Designing a nanobody against a DUF3310 domain-containing protein

Target, a DUF3310 domain-containing protein from Actinomycetota: MCQVMGIDMTENEITLTRDAGCPEHYRGDGFITCSRAMKSALAMWPAAMVLCSTMSIWWWCCAFKYMWRCMVKGKTLEYIDKAIDCLYRLRKEIKPCVKSQMKADRIIVGKSVEDR

Starting nanobody, numbered sequentially rather than by an antibody scheme: QVQLQESGGGLVQAGGSLRLSCAASGSDSYFLFFGWYRQAPGKQRELLASIFGTGNTVYADSVKDRFTISRDNAKNTVYLQINSLKPEDTAVYYCNSLVFDDDFDFGEYWGQGTQVTVSS

All structures and outcomes here are computed, and none has been measured experimentally.

Design 1. What happens with phenylalanine in place of the binder's Tyr30 and aspartate in place of Phe104? Prediction: the design scores above the start, and both replacements carry forward. In CDR1, Phe30 keeps tyrosine's contact with target Ser35 and adds Lys39, whose long hydrocarbon stem may suit the less polar ring. Framework Leu47 also gains target Leu51. Position 104 has no lasting contact either way, and neither replacement can be credited alone.

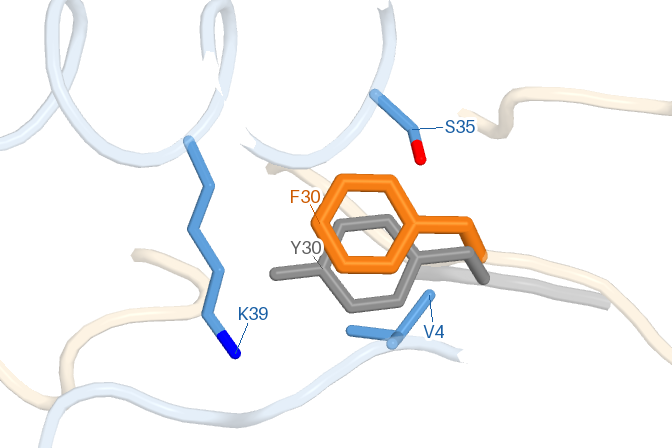
Phenylalanine in place of Tyr30 near target Ser35 and Lys39, with the old side chain gray, the new one orange and target residues blue. Dashes in these pictures mark polar contacts in a single prediction; a bond that most other predictions lack is treated as absent in the text.

Design 2. What about phenylalanine in place of the binder's Leu32, leucine in place of Phe52 and arginine in place of Asp105? Prediction: the combination is deleterious relative to the best design so far, and its placement is uncertain. Leu32 lay against target Met38, Lys39 and Leu42, and Phe52 covered Leu42, Trp45, Val50 and Ile57. Asp105 hydrogen-bonded to target Tyr26 and formed salt bridges with Lys65 and Arg69, which could repel arginine.

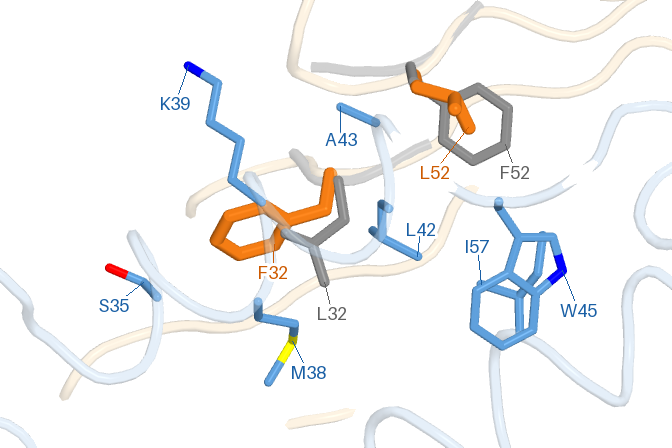
Phenylalanine in place of Leu32 and leucine in place of Phe52, near target Met38, Leu42 and Ile57.

Design 3. How does the binder fare with valine in place of Leu32 and phenylalanine in place of Glu108? Prediction: it scores below the best design so far. The shorter Val32 loses target Met38 and Lys39 and only grazes Leu42. Phe108 keeps target Trp58 and adds Met55, but the binder shifts, with Phe52 leaving target Leu42 and Phe100 leaving Cys34.

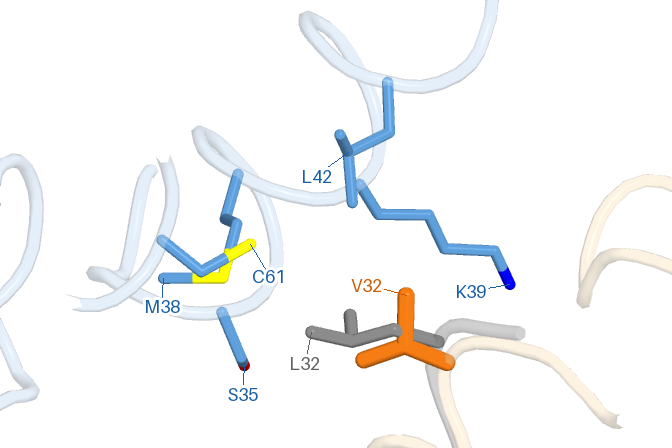
Valine in place of Leu32, near target Met38, Lys39 and Leu42.

Design 4. What follows from aspartate in place of the binder's Leu32 and leucine in place of Phe106? Prediction: the pair is strongly deleterious, leaving no reliable binding position. Aspartate likely suits the greasy target Met38 and Leu42 poorly. In CDR3, leucine may not span the surface Phe106 covered, formed by target Met38, Trp58, Cys61 and Lys65.

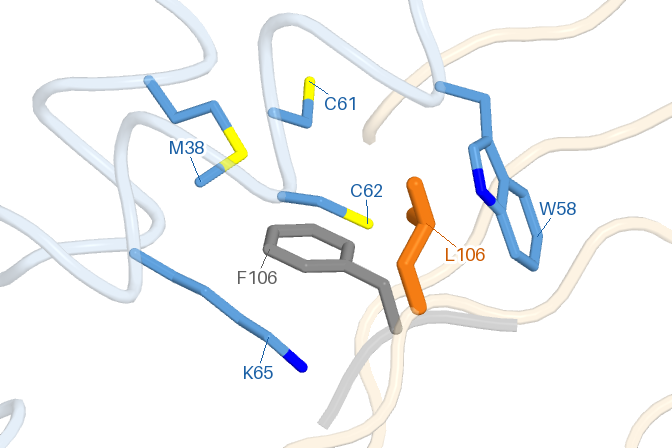
Leucine in place of Phe106, near target Met38, Trp58 and Cys61.

Design 5. Suppose the binder has phenylalanine in place of Leu32 and leucine in place of Asn56? Prediction: this is expected to hurt greatly, and the arrangement becomes uncertain. Asn56 in CDR2 only brushed target Leu42 and Ala43. A rigid ring at 32 may fit poorly beside target Met38 and Leu42, though its effect is not isolated.

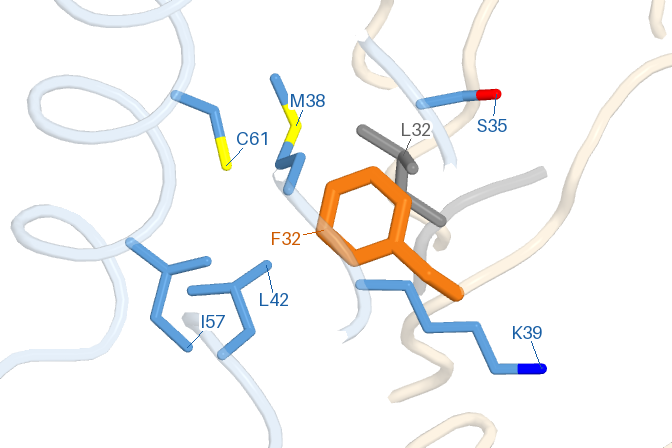
Phenylalanine in place of Leu32, near target Met38, Lys39 and Leu42.

Design 6. What comes of tyrosine in place of the binder's Leu32, tryptophan in place of Gly53 and leucine in place of Val58? Prediction: the design scores far below the best design so far, without a dependable placement. Gly53 skimmed target Lys39, and Val58 sat against Ala47, Val50 and Leu51. Every replacement adds bulk, so crowding is plausible.

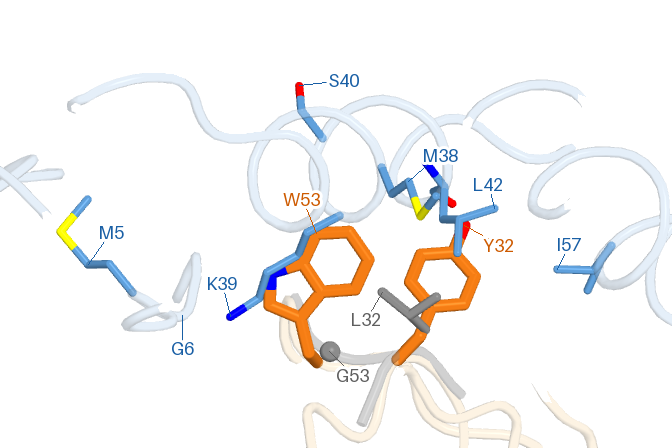
Tyrosine in place of Leu32 and tryptophan in place of Gly53, overlaid on the earlier pose near target Met38, Lys39 and Leu42.

Design 7. How about alanine in place of the binder's Tyr59, asparagine in place of Phe100 and glycine in place of Asp105? Prediction: these are harmful together, and the docking is unclear. Tyr59 hardly reached target Leu51, but Phe100 in CDR3 rested on Tyr26, Cys34 and Ser35. Asparagine offers less nonpolar surface there, and glycine cannot form Asp105's salt bridges.

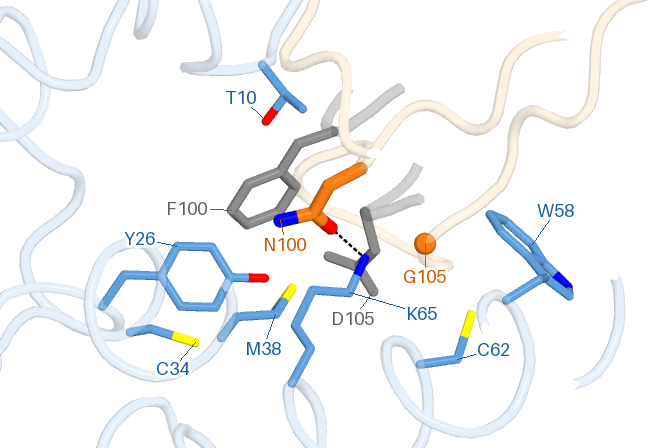
Asparagine in place of Phe100 and glycine in place of Asp105, near target Tyr26, Cys34 and Lys65.

Design 8. What happens with methionine in place of the binder's Gly53, alanine in place of Thr54 and tyrosine in place of Asp105? Prediction: the set is about neutral and is not kept. Tyr105 gives up aspartate's hydrogen bond and salt bridges, and Ala54 keeps target Lys39 but loses Ala43. As the binder shifts, Met53 meets target Val4 and Lys39, and Asn56 hydrogen-bonds to the backbone of Leu42. These gains may offset the losses.

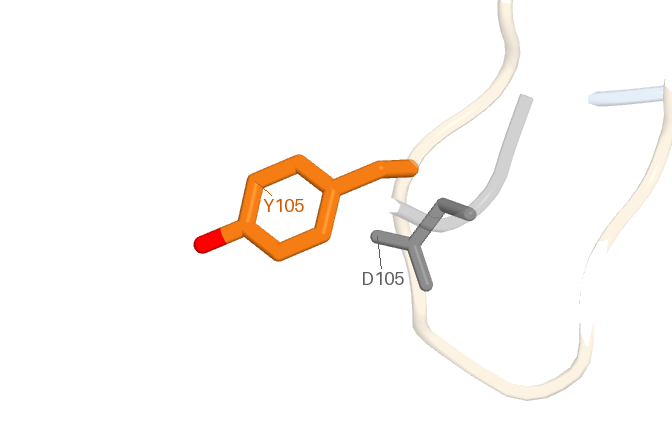
Tyrosine in place of Asp105, with the old binder overlaid on the new pose and no target residue near enough to draw.

Design 9. And asparagine in place of the binder's Thr54, alanine in place of Val58 and phenylalanine in place of Glu108? Prediction: they destabilize the complex. Asn54 trades packing on target Lys39 and Ala43 for a hydrogen bond to Ala43's backbone, Ala58 swaps target Val50 for Ala48, and Phe108 adds target Thr54. The binder moves, breaking contacts from Phe30 to target Ser35, Leu32 to Met38 and Phe52 to Leu42, which may outweigh the gains.

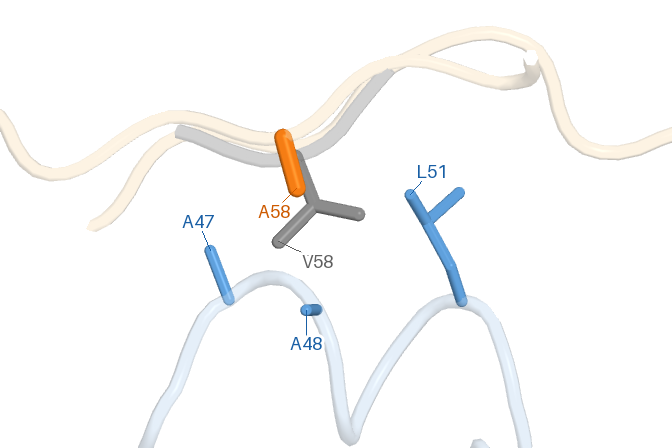
Alanine in place of Val58 near target Ala47, Ala48 and Leu51, with the old binder overlaid on the new pose.

Design 10. What is the effect of tryptophan in place of the binder's Tyr59 and leucine in place of Phe100? Prediction: the design scores below the best design so far and cannot be placed reliably. Leucine stays nonpolar but lacks the flat ring that met target Tyr26 and Cys34, so shape may matter. Tyr59's faint contact says little about tryptophan's part.

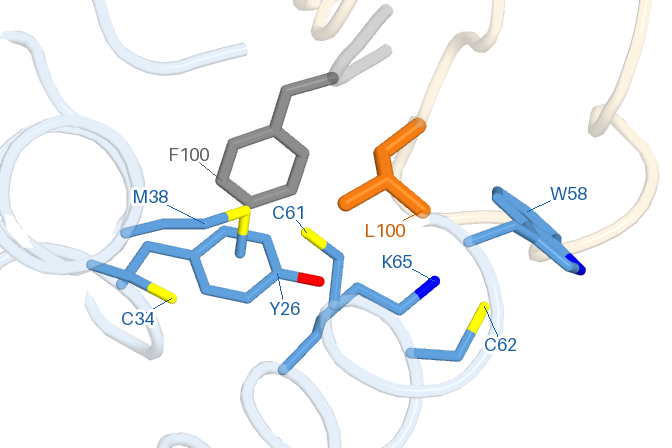
Leucine in place of Phe100, near target Tyr26, Cys34 and Met38.

Design 11. What if the binder carries isoleucine in place of Phe52, tyrosine in place of Gly53 and aspartate in place of Phe106? Prediction: the result is very harmful, with no trustworthy pose. Rings disappear from the patches around target Ile57 and Trp58, while bulk appears near Lys39. Burying Asp106 against target Met38 and Trp58 would probably be costly, even with Lys65 nearby.

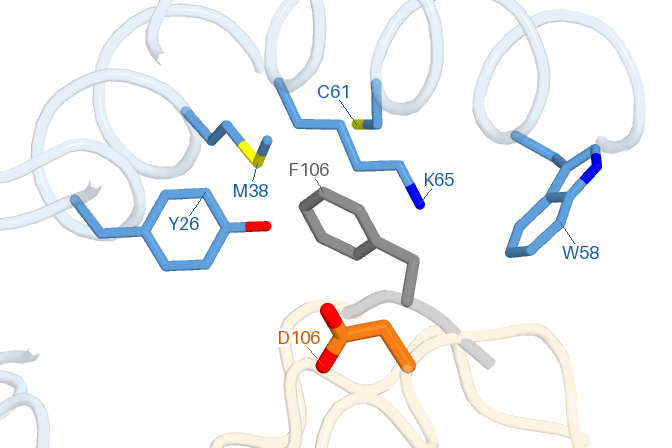
Aspartate in place of Phe106, overlaid on the earlier pose near target Met38, Trp58 and Lys65.

Design 12. How do serine in place of the binder's Gly53 and alanine in place of Val58 turn out? Prediction: they strongly destabilize the complex, leaving its geometry in doubt. Alanine may cover target Ala47, Val50 and Leu51 less well, and serine could alter the CDR2 backbone. The contacts do not explain so large a drop.

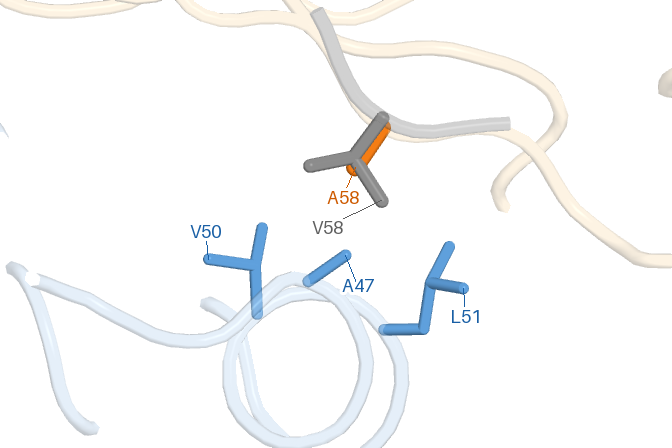
Alanine in place of Val58, near target Ala47, Val50 and Leu51.

Design 13. What about isoleucine in place of the binder's Asp28, alanine in place of Leu98 and leucine in place of Phe100? Prediction: this is expected to hurt badly, and no clear binding position emerges. Asp28 had no persistent contact, whereas Leu98 leaned on target Ile57 and Trp58. Shrinking both 98 and 100 likely strips hydrophobic packing from CDR3.

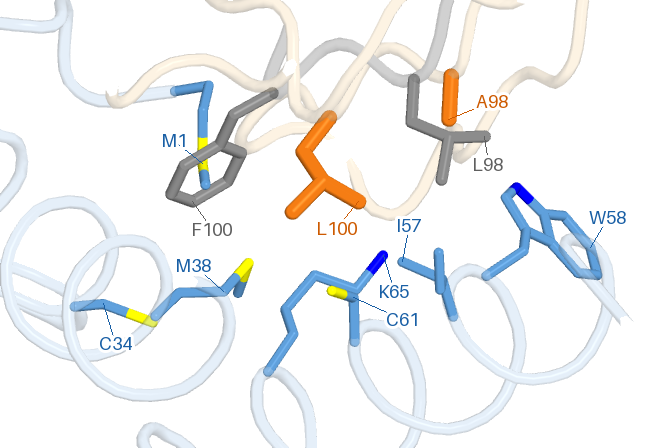
Alanine in place of Leu98 and leucine in place of Phe100, near target Cys34, Ile57 and Trp58.

Design 14. Suppose the binder has serine in place of Phe30 and tyrosine in place of Gly55? Prediction: the pair is deleterious. Ser30 hydrogen-bonds to target Ser35 but loses the ring's packing there and on Lys39. Tyr55, like glycine, finds no stable partner, and the binder's Thr54 leaves target Lys39 and Ala43. New contacts with target Pro23, Cys61 and Lys65 apparently do not compensate.

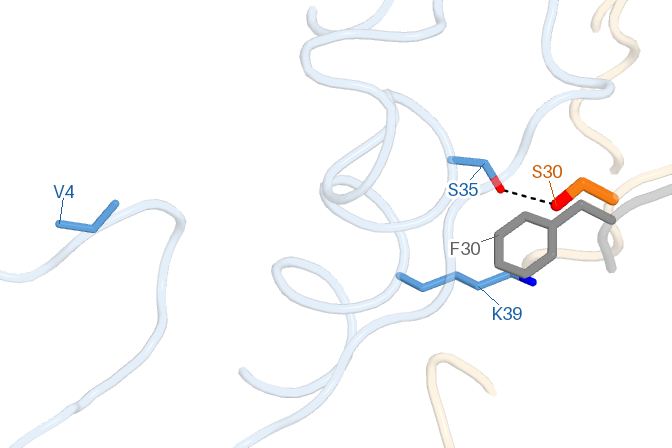
Serine in place of Phe30, near target Ser35 and Lys39.

Design 15. What follows from glycine in place of the binder's Phe33, threonine in place of Ser50 and aspartate in place of Leu98? Prediction: the design scores far below the best design so far, and its pose is unresolved. Ser50 only grazed target Val50, but Phe33 and Leu98 both covered target Ile57. Removing one side chain and charging the other probably spoils this nonpolar fit.

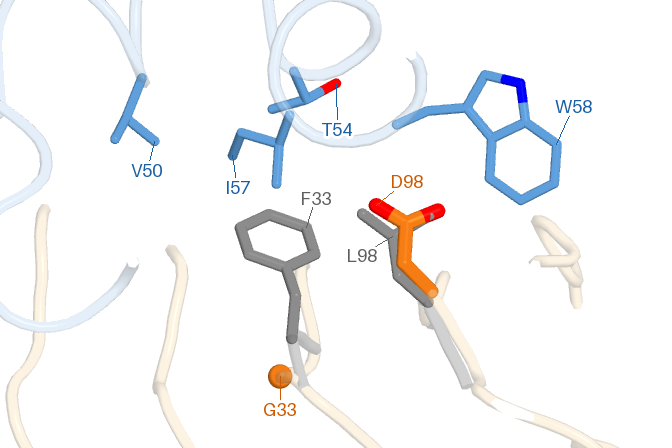
Glycine in place of Phe33 and aspartate in place of Leu98, overlaid on the earlier pose near target Ile57 and Trp58.

Design 16. How does the binder fare with alanine in place of Gly53, serine in place of Asn56 and serine in place of Phe100? Prediction: the combination is strongly deleterious, with no convincing placement. Gly53 and Asn56 made only glancing contacts, so losing the ring against target Tyr26, Cys34 and Ser35 is a likely contributor, though CDR2's shape could also change.

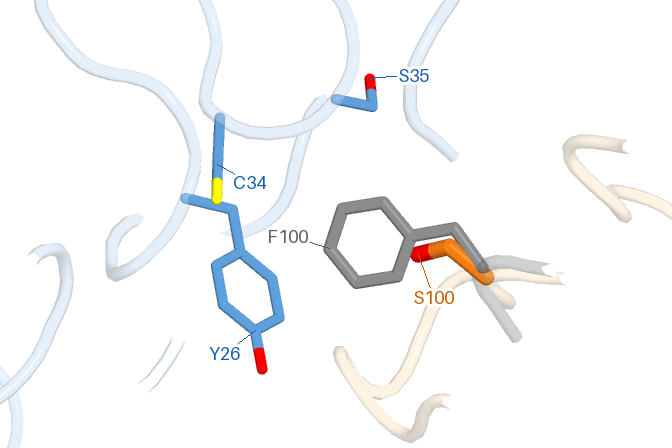
Serine in place of Phe100, overlaid on the earlier pose near target Tyr26, Cys34 and Ser35.

Design 17. What comes of proline in place of the binder's Asp103, methionine in place of Phe106 and phenylalanine in place of Glu108? Prediction: they greatly stabilize the complex, and all carry forward into a new best design so far. Flexible Met106 keeps phenylalanine's partners and adds target Cys62. Phe108 extends from target Trp58 to Thr54 and Met55, a largely nonpolar surface that plausibly prefers a ring to a charge. Pro103, like aspartate, makes no lasting contact but may stiffen the loop, and neighboring Asp102 gains target Pro23. Credit is shared, since Phe108 also appears in designs 3 and 9, which score lower.

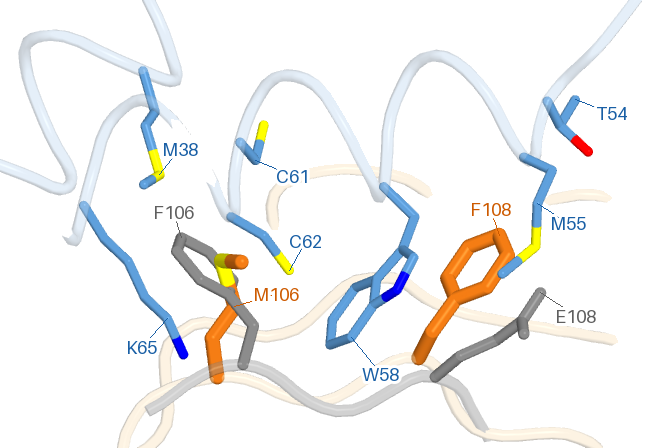
Methionine in place of Phe106 and phenylalanine in place of Glu108, near target Met55, Trp58 and Cys62.

Design 18. What happens with alanine in place of the binder's Val58, phenylalanine in place of Leu98 and tyrosine in place of Asp101? Prediction: the set is harmful compared with the best design so far. Phe98 adds target Ile57 to Trp58 and Cys61, Ala58 trades Val50 for Ala48, and Tyr101 merely brushes the target's N-terminus and Ser35. The likely cost is a shift that pulls Phe30 off target Ser35 and Leu32 off Met38 and Lys39.

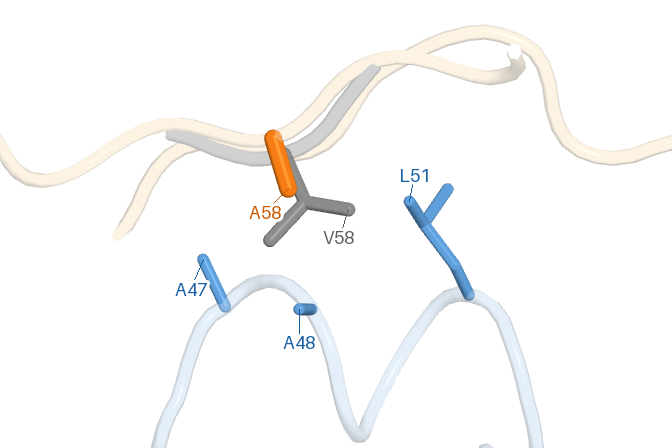
Alanine in place of Val58 near target Ala47, Ala48 and Leu51, with the old binder overlaid on the new pose.

Design 19. And leucine in place of the binder's Phe52, with histidine in place of Asp105? Prediction: this scores far below the best design so far. Leu52 loses target Val50 and Ile57 and scarcely reaches Leu42. His105 keeps none of aspartate's contacts with target Tyr26, Lys65 and Arg69, and Phe100 slips off Tyr26 and Cys34. Weakening both regions at once may explain the size of the drop.

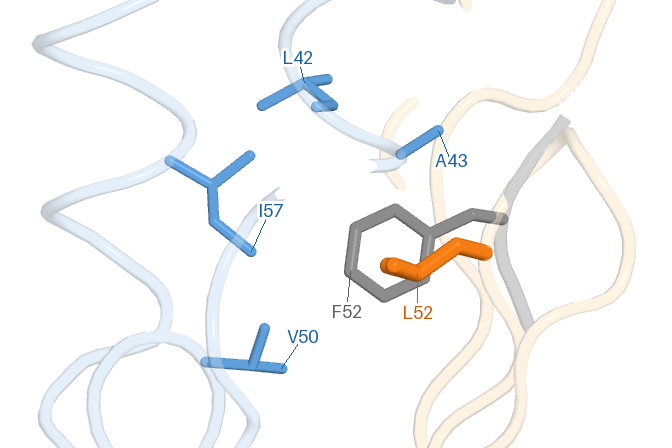
Leucine in place of Phe52, near target Leu42, Val50 and Ile57.

The best overall is design 17, which carries Phe30, Pro103, Asp104, Met106 and Phe108. It scores far above the start, and its predicted interface is moderately confident.

Final sequence: QVQLQESGGGLVQAGGSLRLSCAASGSDSFFLFFGWYRQAPGKQRELLASIFGTGNTVYADSVKDRFTISRDNAKNTVYLQINSLKPEDTAVYYCNSLVFDDPDDMGFYWGQGTQVTVSS

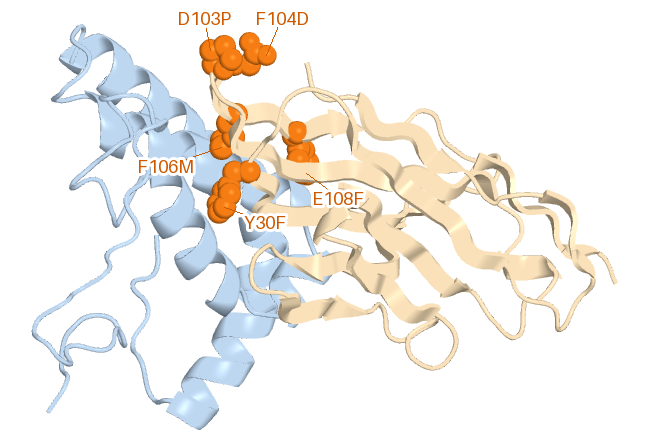
The final complex, with the target pale blue, the binder pale orange and side chains that differ from the start as orange spheres.

The predictions favor broad nonpolar coverage of the target's helices, although replacements always come in groups, so each preference is an inference. In CDR1, they favor Phe30 on target Ser35 and Lys39, Leu32 on Met38 and Lys39, and Phe33 on Ile57. In CDR2, they favor Phe52 on target Leu42, Val50 and Ile57, and compact Val58 on Ala47, Val50 and Leu51. In CDR3, they favor a ring at 100 against target Tyr26 and Cys34, with Leu98, Met106 and Phe108 surrounding Trp58. Aspartate at 105 complements target Lys65 and Arg69, though one design loses it at no net cost.

The predictions disfavor charges at binder positions 32, 98 and 106, smaller side chains at 52 and 100, and resizing 32 or 58. They also caution against gaining a local contact while shifting the binder off its established packing.